Minibinder design against YwlF

A phenylalanine on a helix of YwlF, a putative bacterial sugar phosphate isomerase, offers a broad nonpolar face at this site, with acidic and basic side chains nearby. The starting design is a helical minibinder of 73 residues. All structures and outcomes here come from computation, and none has been measured.

Target sequence: MAGKVVIGSDHGGFALKEFAIKLLKDMGYDVEDAGPEAAVSCDYPVYAAKVAQLVSDEKLGILICGTGLGMSMAANKHKGIRAAMCTNEYMAKMARAHNNANILCLGERVIGPGLAEEIIRAFMTTDFEGDRHLRRINLFDQL

Starting binder sequence: GKSRYERAKYSGRYPVSIIAVYIRTEDALKKGDMSEDEIRERIKKYAEDMEFSEKEKKMAKELAEATIKEFNQ

Predicted starting complex, target first:
């Protein structure tokens, strides 16, 4: 049926989160908004943790801040999370296909809405290829 | 037909913060759980939270009004 995605941001990524939610719903995804509900100053690691707890084999995550860097660093502290900060669609495709990334990180100050759409489409529609990539991922997932 | 969101998105002229004005206005109208005055106040608060300039605040107000008007047609 519909794919599932959970999305969060800090205040610096709030508008792009609103855009991404609309886009994902238009693509037919079941979207869970982990917050925040307003564009007021907040702590990005709180939302990275919320999204990380909700990600599963059936639910990908998206985290947005000003650059995407802080979100990726914070999310990657959580066991089992493979967060990828992406600035283009090729990175998003490879993060899924080769690295089995389960969280996409974006920067509202880095990309505009048109590029964000292409990155999100690539991330959400690319399957993990497995094979030799799985062995390499297993080397760091056990850390 | 094309919504104000779709026209703004495909124009390439607007930053995502302005595109979000259309999204927030349309979503509230479609849900129907807010009065039009509550929607106006929600957009005003969003613009304040985002620290819009006075020009941007005026634009957000005008765009929200246009969206409300179009929805009622």
């Amino acid at each position: 049926m519909a794919g599932k995605v959970v999305i969060g941001s800090d205040h610096g990524g709030f508008a792009l989160k609103e855009f991404a939610i609309k886009l994902l719903k238009d693509m037919g995804y079941d979207v869970e908004d982990a917050g925040p509900e307003a564009a007021v100053s907040c702590d990005y690691p709180v939302y990275a943790a919320k999204v990380a707890q909700l990600v599963s084999d059936e639910k990908l995550g998206i985290l947005i801040c000003g650059t995407g860097l802080g979100m990726s660093m914070a999310a990657n502290k959580h066991k089992g999370i493979r967060a990828a900060m992406c600035t283009n669609e090729y990175m998003a495709k490879m993060a899924r296909a080769h690295n089995n990334a389960n969280i996409l990180c974006l920067g509202e100050r880095v990309i505009g809405p048109g590029l964000a759409e292409e990155i999100i489409r690539a991330f959400m529609t690319t399957d993990f290829e497995g094979d030799r990539h799985l062995r390499r991922i297993n080397l760091f997932d056990q850390l | 037909g094309k919504s104000r969101y779709e026209r703004a998105k495909y124009s390439g002229r607007y930053p995502v913060s302005i595109i979000a004005v259309y999204i927030r206005t349309e979503d509230a109208l479609k849900k129907g759980d807010m009065s039009e005055d509550e929607i106006r106040e929600r957009i005003k608060k969003y613009a304040e939270d985002m620290e819009f300039s006075e020009k941007e605040k005026k634009m957000a107000k005008e765009l929200a009004e246009a969206t409300i008007k179009e929805f009622n047609q």

At the start, binder Y5, K9, V16, I19 and I23 surround that phenylalanine, target F19. Binder A20, R24 and Y46 cover the neighboring target F14 and A15, while D49 and M50 reach the target loop around A39. Each mutant is made from, and compared with, the best design so far, called the incumbent. All mutations are in the binder.

1. Y5T, A20E and R24K give what is expected to be a much weaker binder, with no reliable pose. In the incumbent, Y5 lies against target F19 and K22, A20 against target A15, and R24 against target F14 while pairing with target E18. Threonine has less reach than tyrosine, and glutamate brings bulk and charge to a small nonpolar contact. Any of the changes could be responsible.

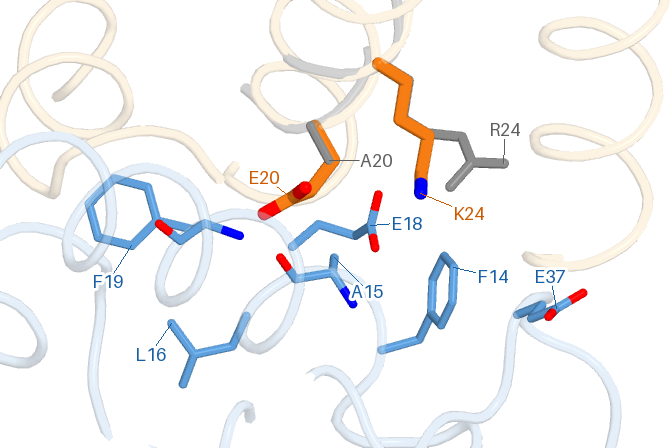
A20E and R24K, overlaid on the incumbent's pose near target F14, A15 and E18, with old side chains gray, new ones orange and target residues blue. Dashes in these pictures mark polar contacts in a single prediction; the text follows the consensus of the predictions, so the two can differ.

2. With A8L and E62D, the mutant is expected to be a stronger binder. Neither position, in helices 1 and 4, holds a steady target contact before or after. Elsewhere, binder E26 gains a salt bridge to target K22, and binder K30 no longer sits close to that like charge. Better charge matching may explain the gain indirectly. This mutant becomes the incumbent.

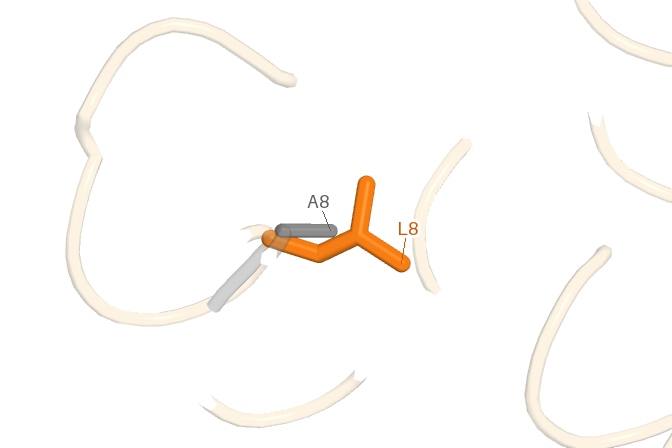
A8L, with no target residue near enough to be drawn.

3. I23L and M50Q are expected to make a far weaker binder, and the model cannot place it dependably. I23 in helix 2 rests on target F19 and K22, and M50 in helix 3 on target A39. Leucine keeps the nonpolar character but branches differently, while glutamine makes a greasy contact polar. Either could spoil the fit.

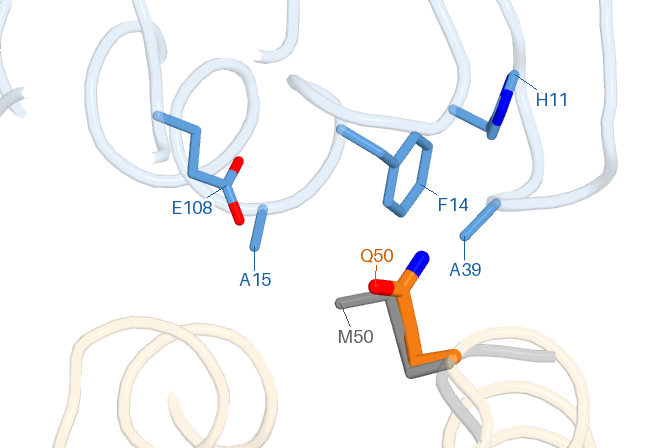
M50Q, overlaid on the incumbent's pose near target F14, A15 and A39.

4. A much weaker binder is expected from R24E and D49E, which leave no trustworthy pose. The charge reversal puts an acid where R24 pairs with target E18, so repulsion is a plausible cause. D49E also lengthens a side chain that lies against target A39 and V40.

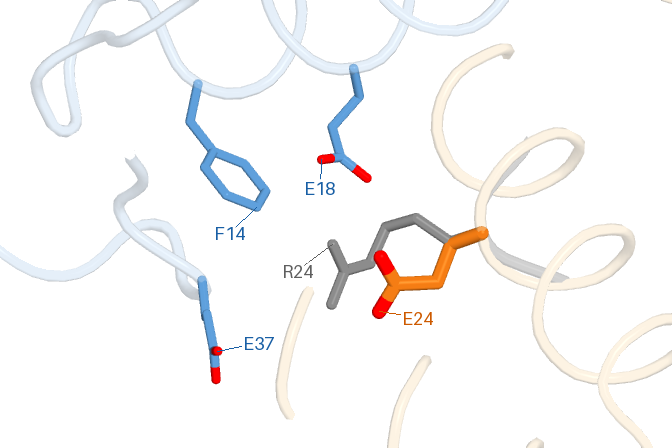
R24E, overlaid on the incumbent's pose beside target F14, E18 and E37.

5. The Y5R, Y14F mutant is expected to be a weaker binder. Y5 leans on target K22, but arginine, which shares the lysine's charge, finds no steady partner. Binder loop position 14 only grazes target P113 with either ring. Binder L8 now meets target F19, K22 and L23, while binder K9 loses both target F19 and its salt bridge to target E117. Helix 1 seems to settle differently, trading away useful contacts.

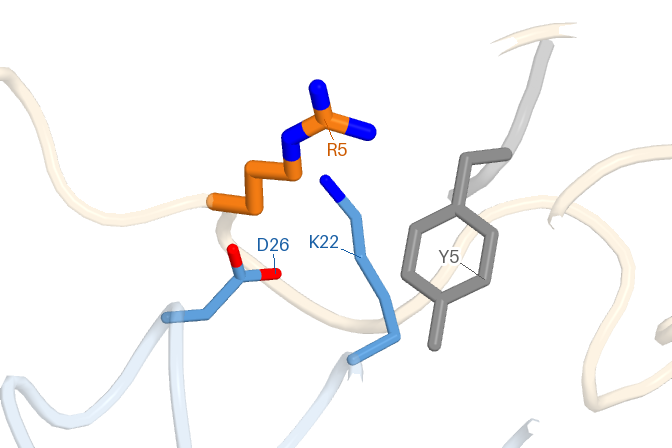
Y5R near target K22 and D26, with the old binder overlaid on the new pose.

6. Combining Y5H, K9M and M50Y is expected to give a far weaker binder, whose placement is uncertain. Methionine cannot keep the salt bridge from K9 to target E117. Histidine offers target K22 a smaller ring, and tyrosine may be too bulky where M50 meets target A39.

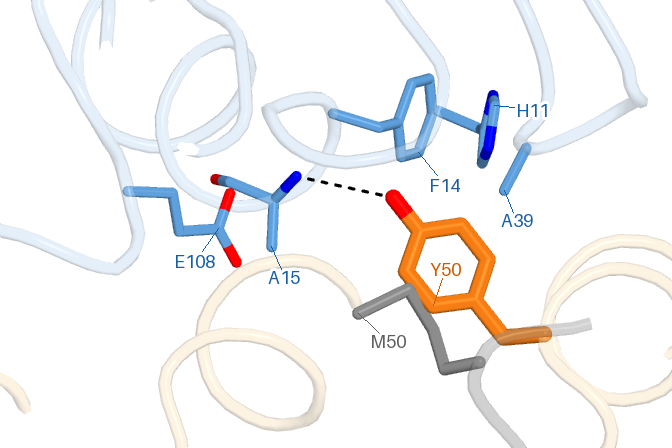
M50Y near target H11, F14, A15 and A39.

7. Y5A with Y10L is expected to be a much weaker binder, lacking a dependable pose. Both mutations remove rings from helix 1. Y5 covers target K22, whereas Y10 only brushes target E117, which makes the loss at position 5 the likelier cause, though it is not isolated.

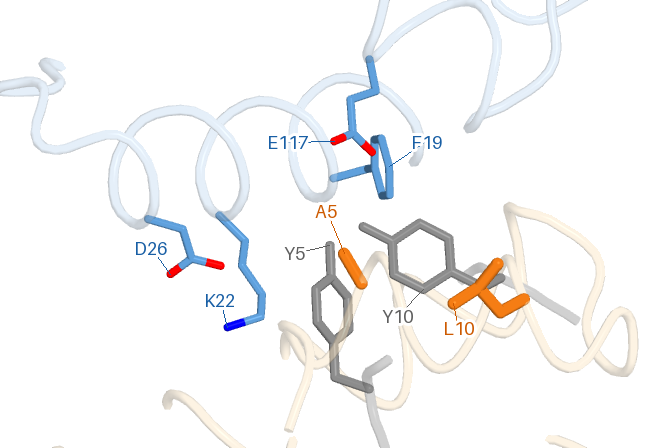
Y5A and Y10L, overlaid on the incumbent's pose near target F19, K22 and E117.

8. For V16L and S17R, the expectation is a weaker binder. V16 in helix 2 nestles among target A15, L16, F19, E108 and P113. Leucine keeps these neighbors except A15, and binder I19 loses target P113. Position 17 hardly reaches target A15 as either serine or arginine. The longer leucine may nudge the helix out of a close fit.

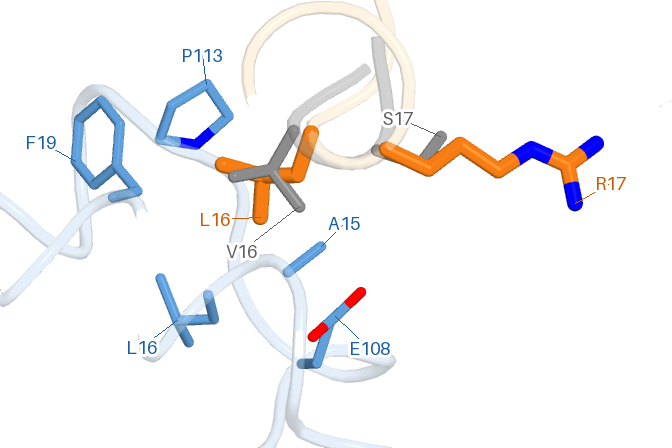
V16L and S17R near target A15, L16, F19, E108 and P113.

9. R24L together with D27R is expected to be a stronger binder. Leucine gives up the salt bridge from position 24 but lies against both target F14 and E18. R27, a turn further along helix 2, takes over the bridge to target E18, where D27 had no steady contact. Binder I23 also gains target E18, while binder D49 loses target V40. The pair appears to divide nonpolar packing and charge pairing between separate side chains. Both mutations pass into the new incumbent.

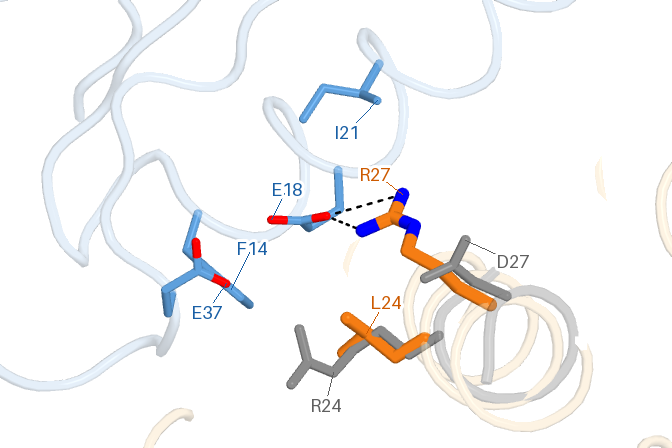
R24L and D27R near target F14, E18, I21 and E37.

10. Y5R, A20L and R27Q together are expected to produce a far weaker binder, and no convincing pose emerges. Glutamine removes the charge that pairs with target E18, and arginine again replaces the ring against target K22. Leucine may also crowd target A15, where alanine fits.

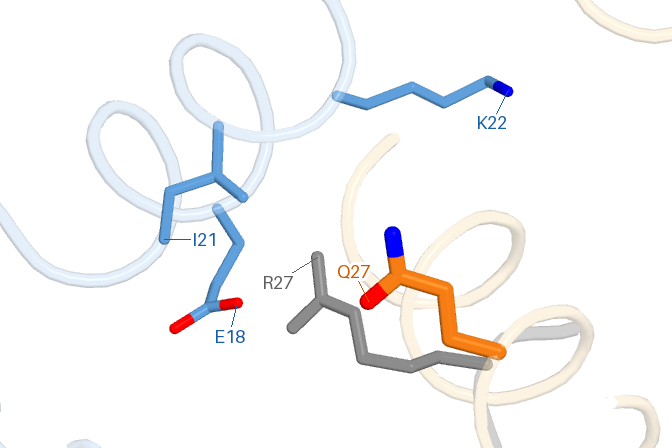
R27Q, overlaid on the incumbent's pose near target E18, I21 and K22.

11. The mutant carrying V16I and I19W is expected to be a much weaker binder and has no settled pose. Both original helix 2 residues touch target F19 and P113. The replacements remain hydrophobic but are larger, tryptophan greatly so, suggesting that this patch has little spare room.

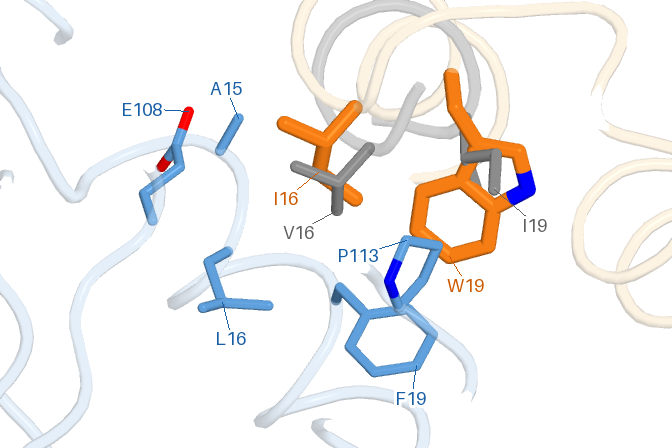
V16I and I19W near target L16, F19 and P113.

12. With L24W, R27Y and R42F, a far weaker binder is expected, and the complex cannot be modelled reliably. Tryptophan must fit where L24 meets target F14 and E18, and tyrosine cannot replace the salt bridge from R27 to target E18. R42 in helix 3 only skims target E37, so the contacts say little about its part.

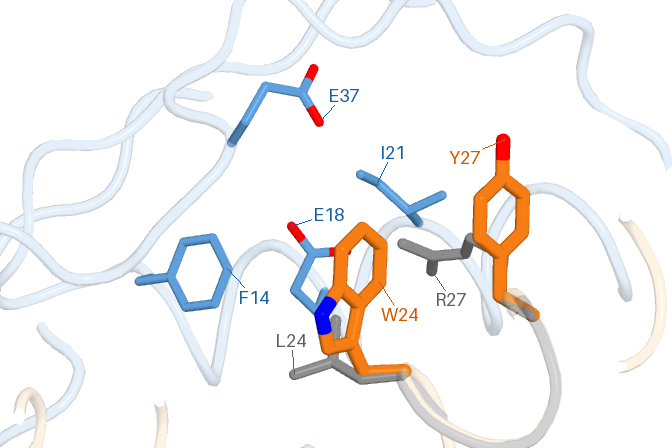
L24W and R27Y, overlaid on the incumbent's pose near target F14, E18 and I21.

13. I23M plus E26Q is expected to be a much weaker binder, without a credible pose. I23 fits against target E18, F19 and K22, and a flexible methionine may fill that space less well. Glutamine keeps the shape of E26 but lacks the charge for its salt bridge to target K22.

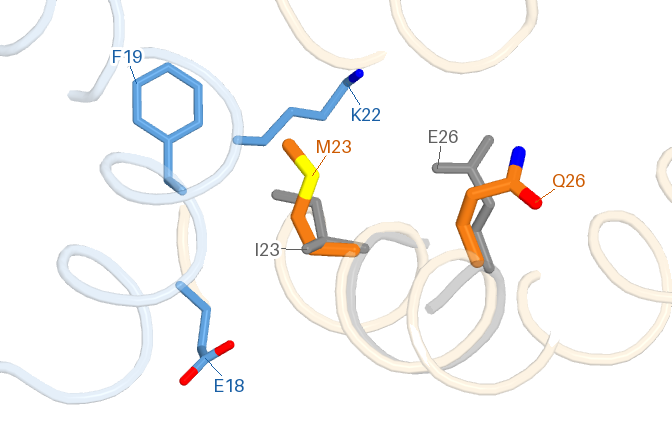
I23M and E26Q near target E18, F19 and K22.

14. R27S and R42Q are expected to yield a far weaker binder, again with no firm placement. Serine is too short and lacks the charge to pair with target E18. Since R42 makes only glancing contact with target E37, the lost bridge is the likelier explanation, although R42 could matter in other ways.

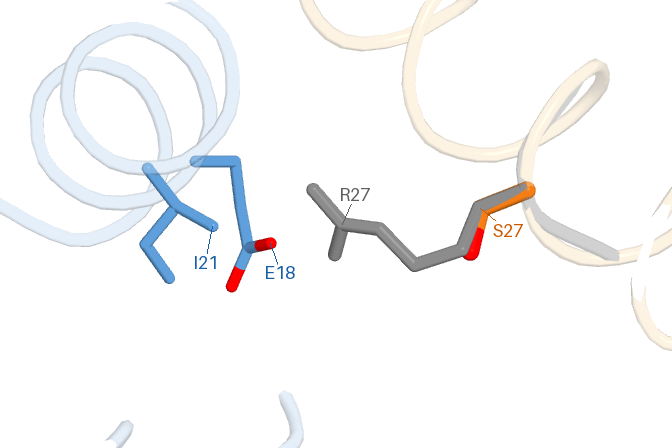
R27S, overlaid on the incumbent's pose near target E18 and I21.

15. From S17E and I19F, a much weaker binder is expected, its pose unresolved. S17 scarcely touches target A15, but glutamate adds charge beside that nonpolar residue. I19 sits against target F19 and P113, where a rigid ring may not fit, as the earlier tryptophan mutant also suggests.

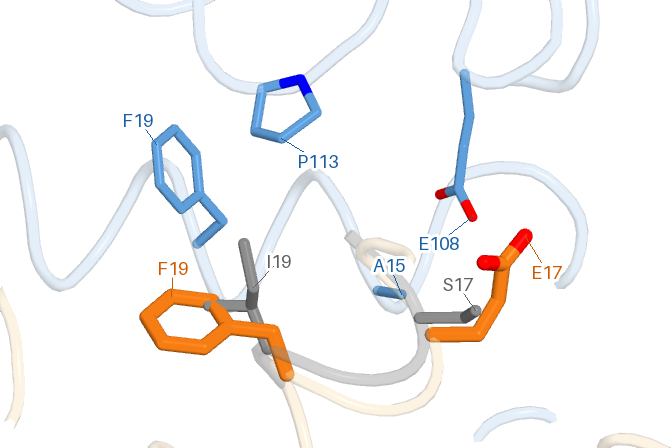
I19F and S17E near target A15, F19, E108 and P113.

16. The R4L, D49N, E56Q mutant is expected to be a stronger binder. N49 lies against target A39 just as D49 does, now without a charge. Positions 4 and 56, in helices 1 and 4, have no steady target contact before or after. The contacts do not explain the gain, and no single mutation can be credited. This mutant becomes the incumbent.

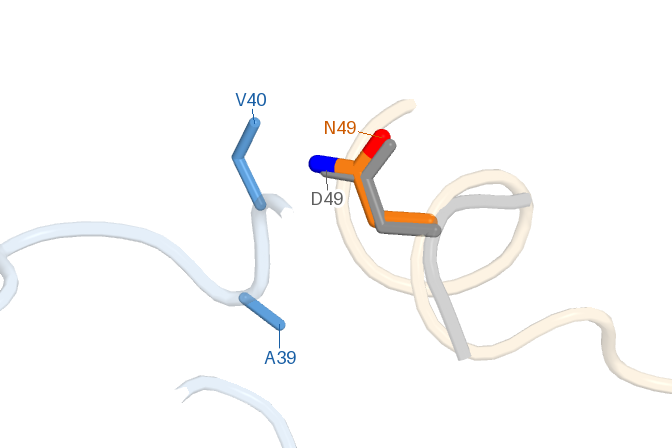
D49N beside target A39 and V40.

The best design is mutant 16, which carries R4L, A8L, R24L, D27R, D49N, E56Q and E62D. It is expected to be a much stronger binder than the start, and its interface is predicted with confidence.

Final binder sequence: GKSLYERLKYSGRYPVSIIAVYILTERALKKGDMSEDEIRERIKKYAENMEFSEKQKKMAKDLAEATIKEFNQ

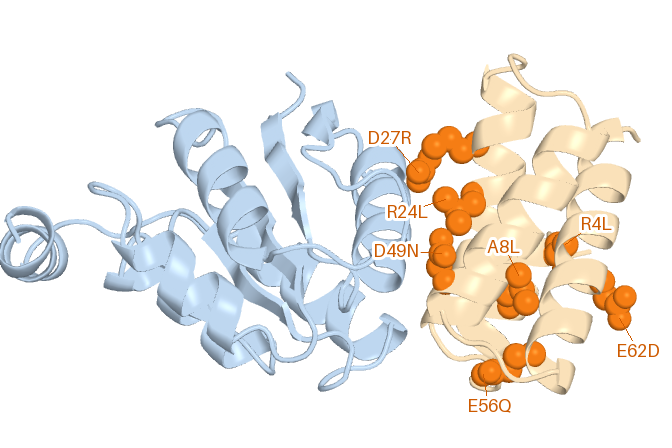
The final complex, with the target pale blue, the binder pale orange and side chains that differ from the start as orange spheres.

The predictions favor a close, mostly nonpolar fit along binder helix 2. V16 fills the patch around target L16 and F19, I19 meets target P113, and small A20 faces target A15. I23 covers target E18, F19 and K22, and L24 lies on target F14 and E18. From helix 3, aromatic Y46 spans target F14 and A39, with N49 and M50 also against that alanine. From helix 1, the Y5 ring rests on target K22.

Around this core, the models favor complementary charges: binder K9 with target E117, binder E26 with target K22, and binder R27 with target E18, even though R27 also lies near target K25. They disfavor mutants that enlarge positions 16, 19 or 20, replace Y5, I23 or M50, put an acid at position 24, or remove a salt bridge without supplying another. Every mutant combines mutations, so these preferences for individual positions remain inferences.